Student: My target is a flavodoxin-like domain-containing protein from Ancylostomatidae hookworms: MGAQGDFVILYGSHTGQAESIAKLIKERAEIVGLQPRLYTLDENEKQFHLEKEPFAVIVVSSTGDGDAPENAARFVRRLMRKSLKRNLLEDLDYALLGLGDSNYSTFQGVPKKIDTQLKYLGATPIIETGHADDQVGLVTE

The starting design is an 83-residue minibinder: SLKFLISQLKEQLKEIKKEEDPTIQLHRAFLALLALIAIVAYFGGEGAEELEEIFEELKEIYNKDKDKLEKEEKEEKEEEENQ

Structure prediction before any mutation:
Amino acid sequence: MGAQGDFVILYGSHTGQAESIAKLIKERAEIVGLQPRLYTLDENEKQFHLEKEPFAVIVVSSTGDGDAPENAARFVRRLMRKSLKRNLLEDLDYALLGLGDSNYSTFQGVPKKIDTQLKYLGATPIIETGHADDQVGLVTE
Amino acid sequence: SLKFLISQLKEQLKEIKKEEDPTIQLHRAFLALLALIAIVAYFGGEGAEELEEIFEELKEIYNKDKDKLEKEEKEEKEEEENQ
Repeated sequence: MGAQGDFVILYGSHTGQAESIAKLIKERAEIVGLQPRLYTLDENEKQFHLEKEPFAVIVVSSTGDGDAPENAARFVRRLMRKSLKRNLLEDLDYALLGLGDSNYSTFQGVPKKIDTQLKYLGATPIIETGHADDQVGLVTE
Repeated sequence: SLKFLISQLKEQLKEIKKEEDPTIQLHRAFLALLALIAIVAYFGGEGAEELEEIFEELKEIYNKDKDKLEKEEKEEKEEEENQ
């Protein structure tokens, strides 16, 4: 590979909403000639290695109880390990999109936990994810 | 908000146009394209006209720089093989 335009799209989805958005991102990227690869977050260390990726788009939700979705739970647990070096992700640029739930806890949100920890490990956000998090307060049915 | 994100992309586009190093310009155009595609997917096409204009400008810059750098790599490779 090695071609320009290669990046990973990573999702964590409980109801399928984040998965649908991730697939739409992939489709739109392919139309314009980019070369995305699509994985769940839990495929980290199995199908891809986040610390070796230069660019990632992450779409993730909390469950109604504020927990990580099942296909992101391993990822979140491993990302939060204290043994990780603070520069582990220094070569990673990312965009993180968090999905809201009407029962979302403001201080325990999974998207915010991931965003904070990615920055702590050296990753650079492409856009301000804090403003995207303002969208998670919307009521959903 | 969508309005804030569009403003952020417009500012990035402005800075990308000023960049004289095509390697750096390509990298930044690619990142801006990723952000734009994600925003469009997340907001379901709201703000489409402004995003479409930004998209076309970024796509043009990206493709121009990509073609230029690929041509330069090919010429450098041929020179090395002829030495």

How does it sit?

Tutor: These structures and binding outcomes are all predictions, with no measurements behind them. The binder's second helix lies along a largely hydrophobic surface. Its F30, L31 and L34 cover a patch including target F7, F55 and I126, while I37, A41 and Y42 reach target I25, L24 and L97. From the first helix, Q12 hydrogen-bonds to the backbone of target I126.

Student: Would S1Y make the binder hold on more firmly?

Tutor: No, less firmly, by prediction. Binder S1 is a loop residue with no steady target contact, and with tyrosine the complex has no reliable pose. The contacts don't explain why.

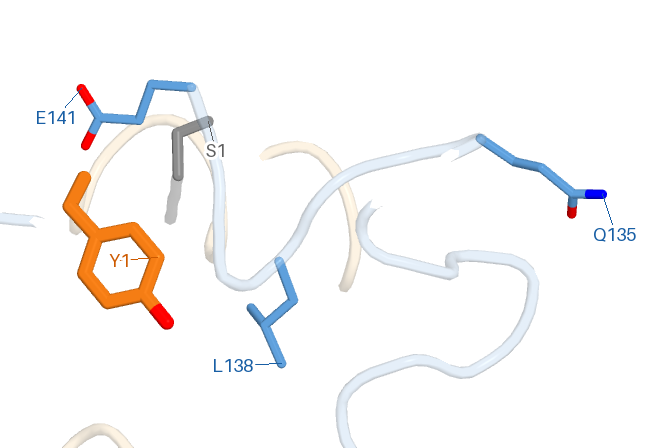
S1Y near target Q135, L138 and E141, with the old side chain gray, the new one orange and target residues blue. Only one of the repeated predictions is pictured each time, with dashes for its possible hydrogen bonds; the text follows the consensus of the predictions, so the two can differ.

Student: Is K3M worth synthesizing for tighter binding?

Tutor: Likely so; the predicted gain is large. Neither lysine nor methionine at this first-helix position steadily touches the target. Elsewhere, binder A35 gains target I127, Y42 gains a hydrogen bond to the backbone of target L138, and F4 leaves target H131. The benefit may be indirect, through how the helices settle. This design becomes the incumbent, the one to beat and build on.

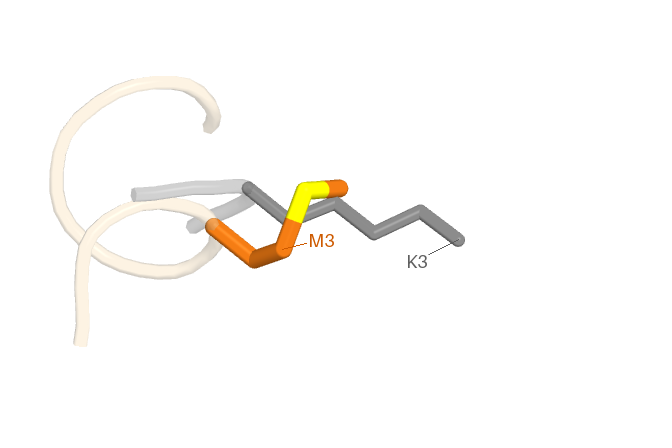
K3M, with no target residue close enough to draw.

Student: Does S1N with Q83N bind better or worse than the incumbent?

Tutor: Far worse, in the prediction. These are the binder's two ends, and neither has a steady target contact before or after. That leaves the drop unexplained, and neither replacement can be singled out.

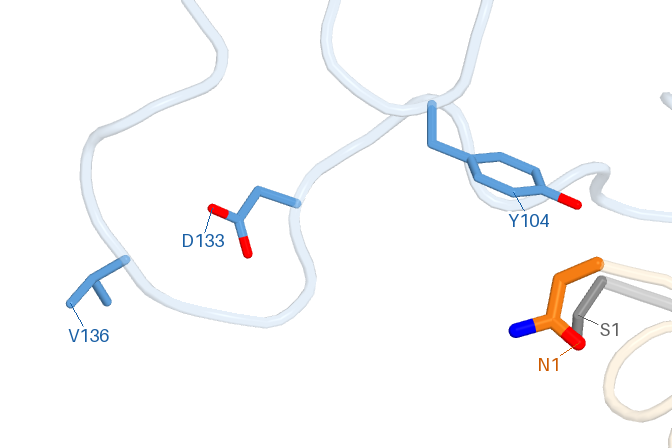
S1N near target Y104, D133 and V136.

Student: Is Q12L likely to harm binding?

Tutor: Yes, severe harm is predicted, and no dependable pose emerges. Leucine lacks the amide that lets glutamine hydrogen-bond to the backbone of target I126, so the first helix may lose an anchor.

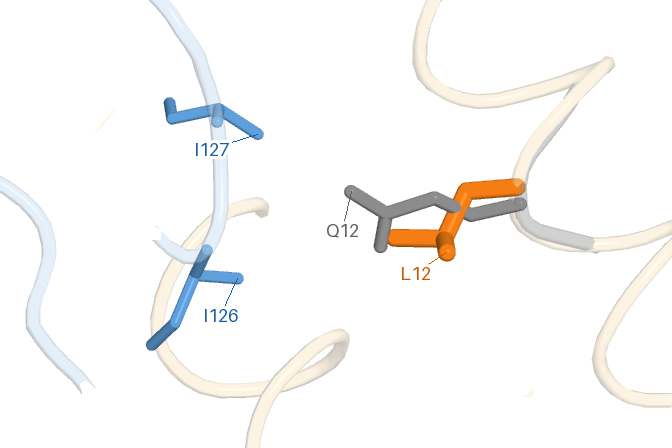
Q12L laid onto the earlier design's pose, beside target I126 and I127.

Student: Does F30R with L34I strengthen, weaken or preserve binding?

Tutor: It weakens it greatly, by this estimate. Binder F30 spreads over target G2, G5, F7, L34 and F55. Arginine keeps F55 from that set and hydrogen-bonds to the backbone of target Q4, while binder residue 34 still touches target F7. Putting a charge in place of the ring is a plausible cause, but this pair can't establish it.

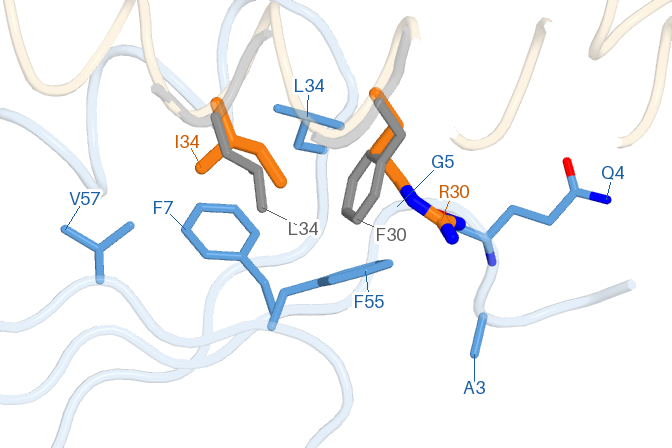
F30R and L34I with target Q4, F7, L34 and F55.

Student: Does L26A with L34I reduce the hold?

Tutor: Yes, the modelled hold falls sharply. Shortening binder L26, in the second helix, removes its contact with target A3, and binder H27 loses target F55. I34 adds target L34 and F55 to its contact with F7, so extra contacts alone don't guarantee improvement.

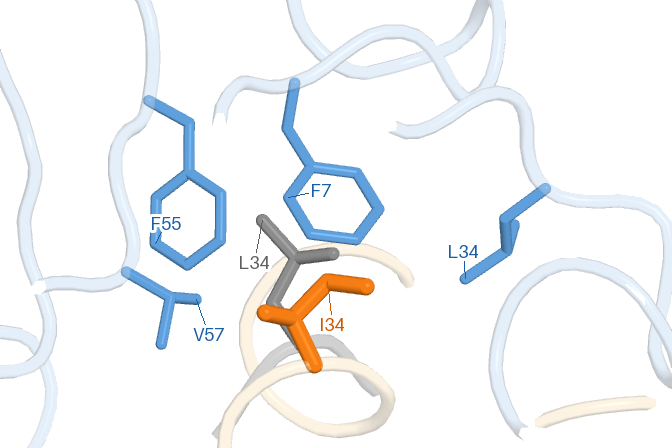
L34I with target F7, L34, F55 and V57.

Student: Would S1N with L34I hold more firmly?

Tutor: No, much less firmly, as computed. Binder N1 only grazes target L138 and V139, I34 stays on target F7, and Y42 loses its bond to the backbone of target L138. These modest shifts don't clearly account for the drop.

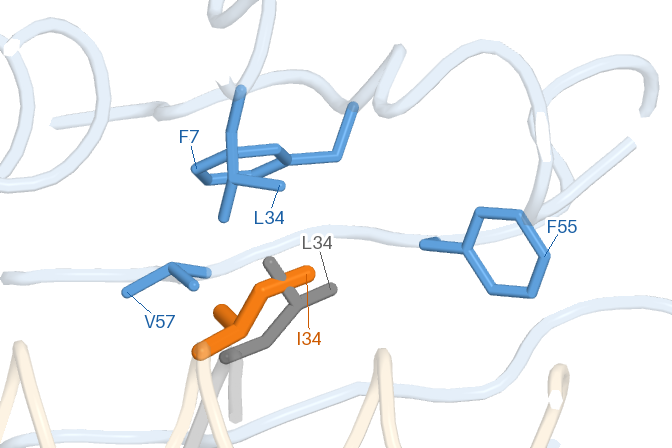
L34I beside target F7, L34, F55 and V57.

Student: Is F4S with L34I worth making?

Tutor: Likely yes; predicted binding improves. Serine gives up the contact that binder F4, in the first helix, has with target T129. I34 now reaches target V57 and I126 as well as F7, and binder A38 gains target I25, though A35 loses target I127. Removing the ring may let the branched isoleucine nestle in better, but the credit belongs to the pair. Both join K3M in the new incumbent.

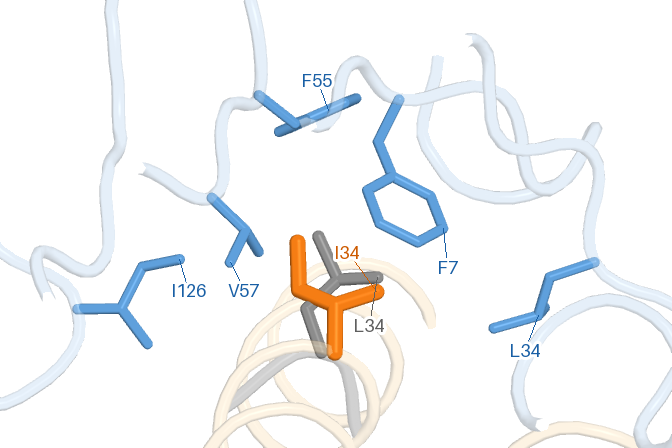
L34I among target F7, V57 and I126.

Student: Is L31Y better or worse than that incumbent?

Tutor: Predicted binding is far worse. Tyrosine keeps leucine's contacts with target F55, D93 and I126, and even hydrogen-bonds to D93. But binder H27 and F30 both lose target F55, and L9 loses target I127. The larger ring seems to unsettle its neighbours at a cost the bond can't repay.

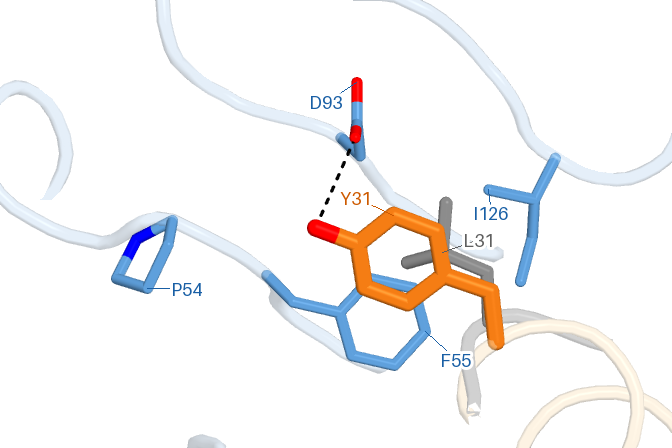
L31Y with target F55, D93 and I126.

Student: Is combining Q12L and L31Y likely to be harmful?

Tutor: Yes, very, according to the prediction. No trustworthy pose remains, so new contacts can't be read. Both original binder residues engage target I126, and changing them together may undermine that region.

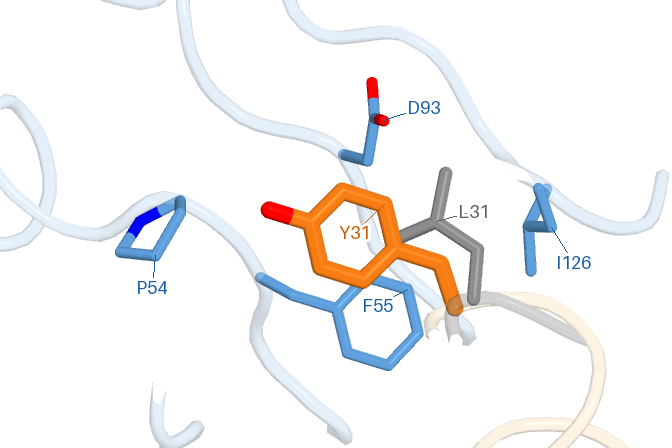
L31Y near target P54, F55, D93 and I126.

Student: What is your estimate for F30R alone?

Tutor: It greatly weakens predicted binding. Arginine hydrogen-bonds to the backbones of target Q4 and D6 but lets go of target F7 and F55, and binder I34 loses target V57. Polar bonds appear to be a poor substitute for an aromatic face on this hydrophobic patch.

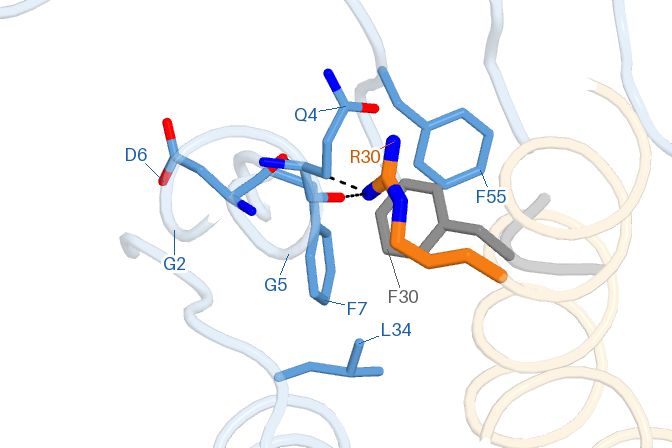
F30R with target Q4, D6, F7, L34 and F55.

Student: Does Q12L alone reduce the hold of the present incumbent?

Tutor: Yes, the expected hold is reduced. Leucine merely brushes target I126 and I127, and the backbone hydrogen bond is gone. Those side chains are hydrophobic, yet what this binder position apparently needs is a partner for the polar backbone.

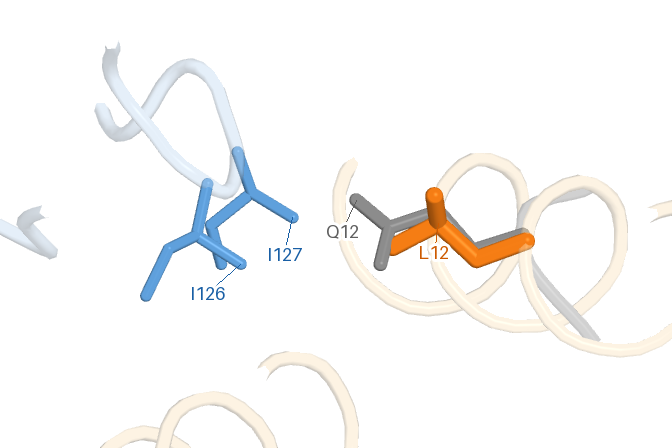
Q12L beside target I126 and I127.

Student: Would S1N with F30R give a firmer grip?

Tutor: No, a far weaker one is predicted. Binder N1 finds no steady contact, and R30 keeps target L34 and F55 but loses G2, G5 and F7. Since F30R is costly by itself, it could account for the result.

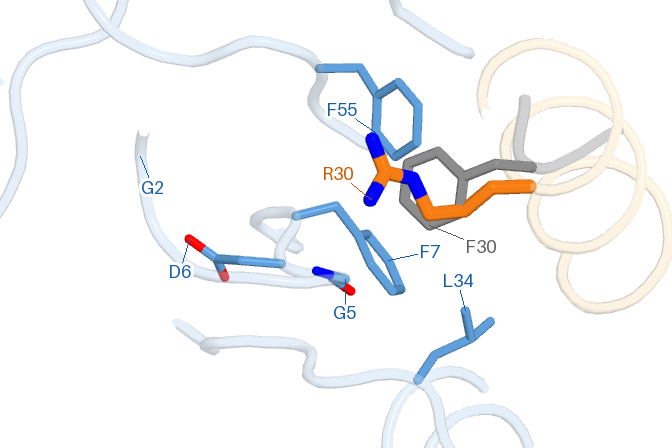
F30R near target G2, G5, F7, L34 and F55.

Student: Is Y42A worth synthesizing?

Tutor: Probably not; predicted binding looks unchanged, and the incumbent stays. Binder Y42 rests against target I21, L97 and L99 and hydrogen-bonds to the backbone of target G98. Alanine only skims target I21, L97 and V136 through L138. The tyrosine's contacts therefore seem more dispensable than they look.

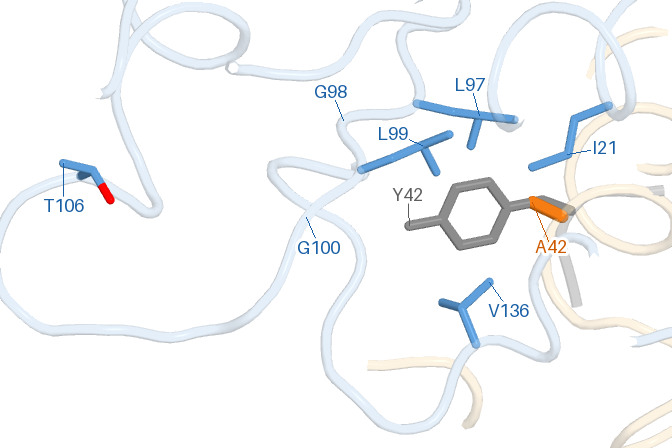
Y42A with target I21, L97, G98 and L99.

Student: Does L31Y with Y42A bind better or worse?

Tutor: Much worse, by prediction. Binder Y31 again bonds to target D93 while H27 loses target F55, and A42 settles against target L138. The separate results point to L31Y as the likelier cause, and trimming residue 42 doesn't rescue it.

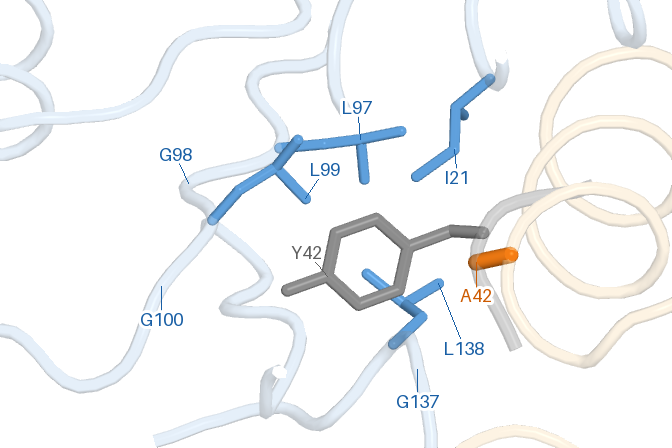
Y42A near target I21, L97, G137 and L138.

Student: Is F30I likely to be harmful?

Tutor: Yes, the computed loss is large. Isoleucine touches target M1, G5 and F55 but misses target F7 and L34, and binder I34 loses target V57. Being hydrophobic is apparently not enough here; the reach and flat shape of phenylalanine probably matter too.

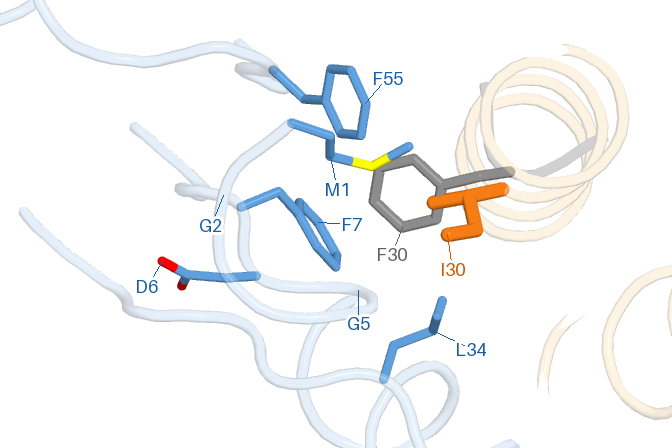
F30I with target M1, G5, F7, L34 and F55.

Student: Does Y42H strengthen, weaken or preserve binding?

Tutor: It weakens it markedly, by this estimate. Histidine makes only glancing contact with target L97, G98 and L99, the pose shifts, and binder K59 leaves target V32. Because alanine is tolerated, losing tyrosine's contacts is not a sufficient explanation. A polar ring may sit badly among these leucines.

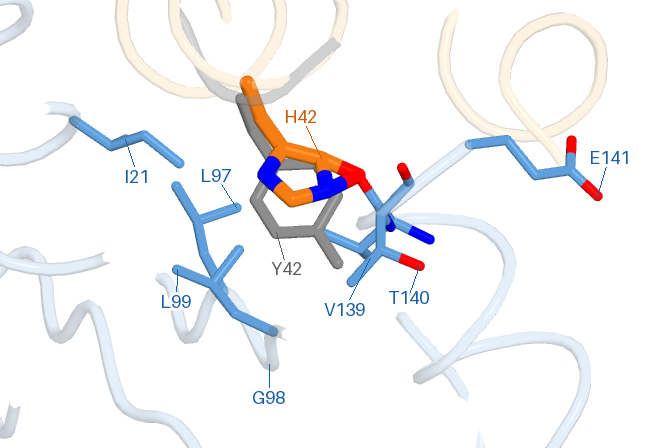
Y42H near target I21, L97, G98 and L99.

Student: Does E46Q reduce the hold?

Tutor: No, the modelled hold is about the same, so the incumbent stays. This binder loop residue goes from no steady contact to brushing target V139. Its charge seems to matter little at the rim.

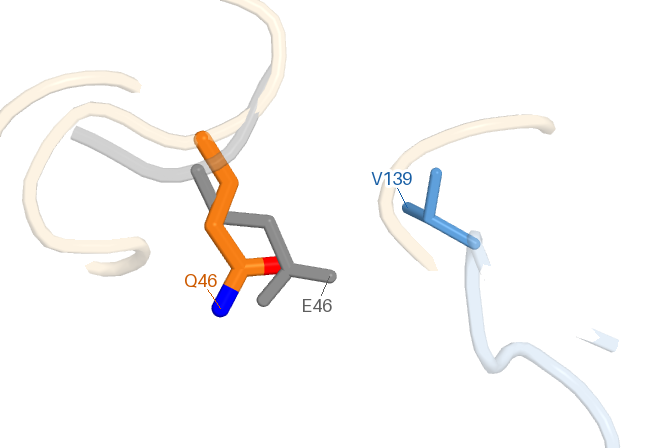
E46Q beside target V139.

Student: Would L5T hold the target more firmly?

Tutor: No, far less firmly, in the prediction. Binder L5, in the first helix, lies against target I127 and T129. The shorter, more polar threonine loses both and just grazes target L138, while binder I34 loses target V57. Leucine may help brace the wider interface.

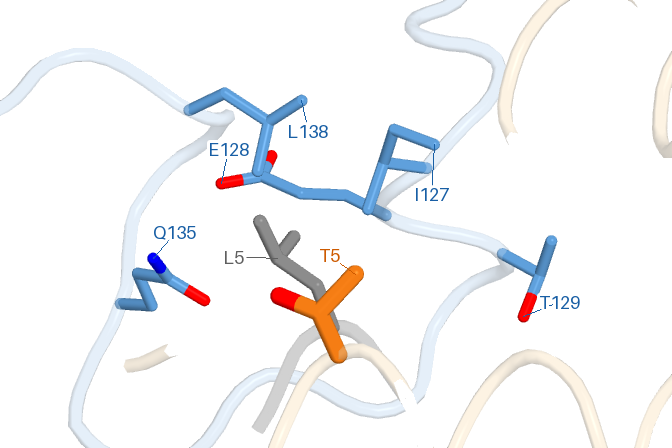
L5T with target I127, T129 and L138.

Student: Which design is best overall?

Tutor: The one carrying K3M, F4S and L34I, with a confidently modelled interface and far better predicted binding than the start: SLMSLISQLKEQLKEIKKEEDPTIQLHRAFLALIALIAIVAYFGGEGAEELEEIFEELKEIYNKDKDKLEKEEKEEKEEEENQ

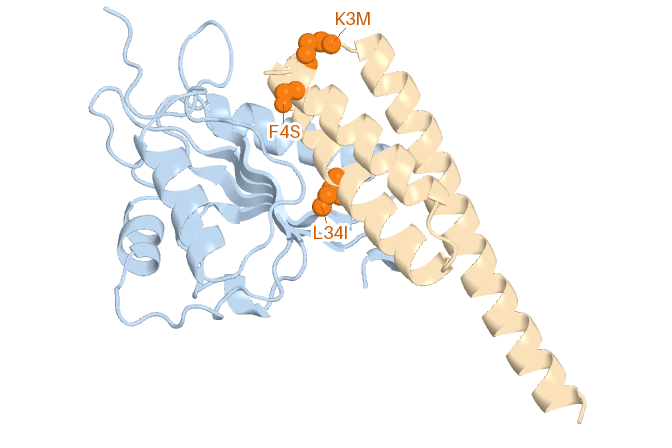
The final complex, with the target pale blue, the binder pale orange and the side chains that differ from the start as orange spheres.

Student: So what does this target want from a binder?

Tutor: The predictions favor a hydrophobic helix face, with phenylalanine at binder position 30 spanning target F7, L34 and F55, and leucine at 31 against target F55 and I126. Isoleucine at 34 fits beside them, though it helps only in the design that also has serine at 4. Binder I37, A38 and A41 extend that face onto the target helix around I25, but are untested.

On the first helix, the predictions favor leucine at 5 against target I127, glutamine at 12 for the backbone of target I126, and methionine at 3 despite its lack of steady contact. Position 42 accepts tyrosine or alanine, and 46 glutamate or glutamine.

They argue against arginine or isoleucine at 30, tyrosine at 31, histidine at 42, leucine at 12 and threonine at 5. Every design that changes S1 also fares worse, for unclear reasons. Above all, they disfavor giving up the close fit around target F7 and F55 for an extra hydrogen bond.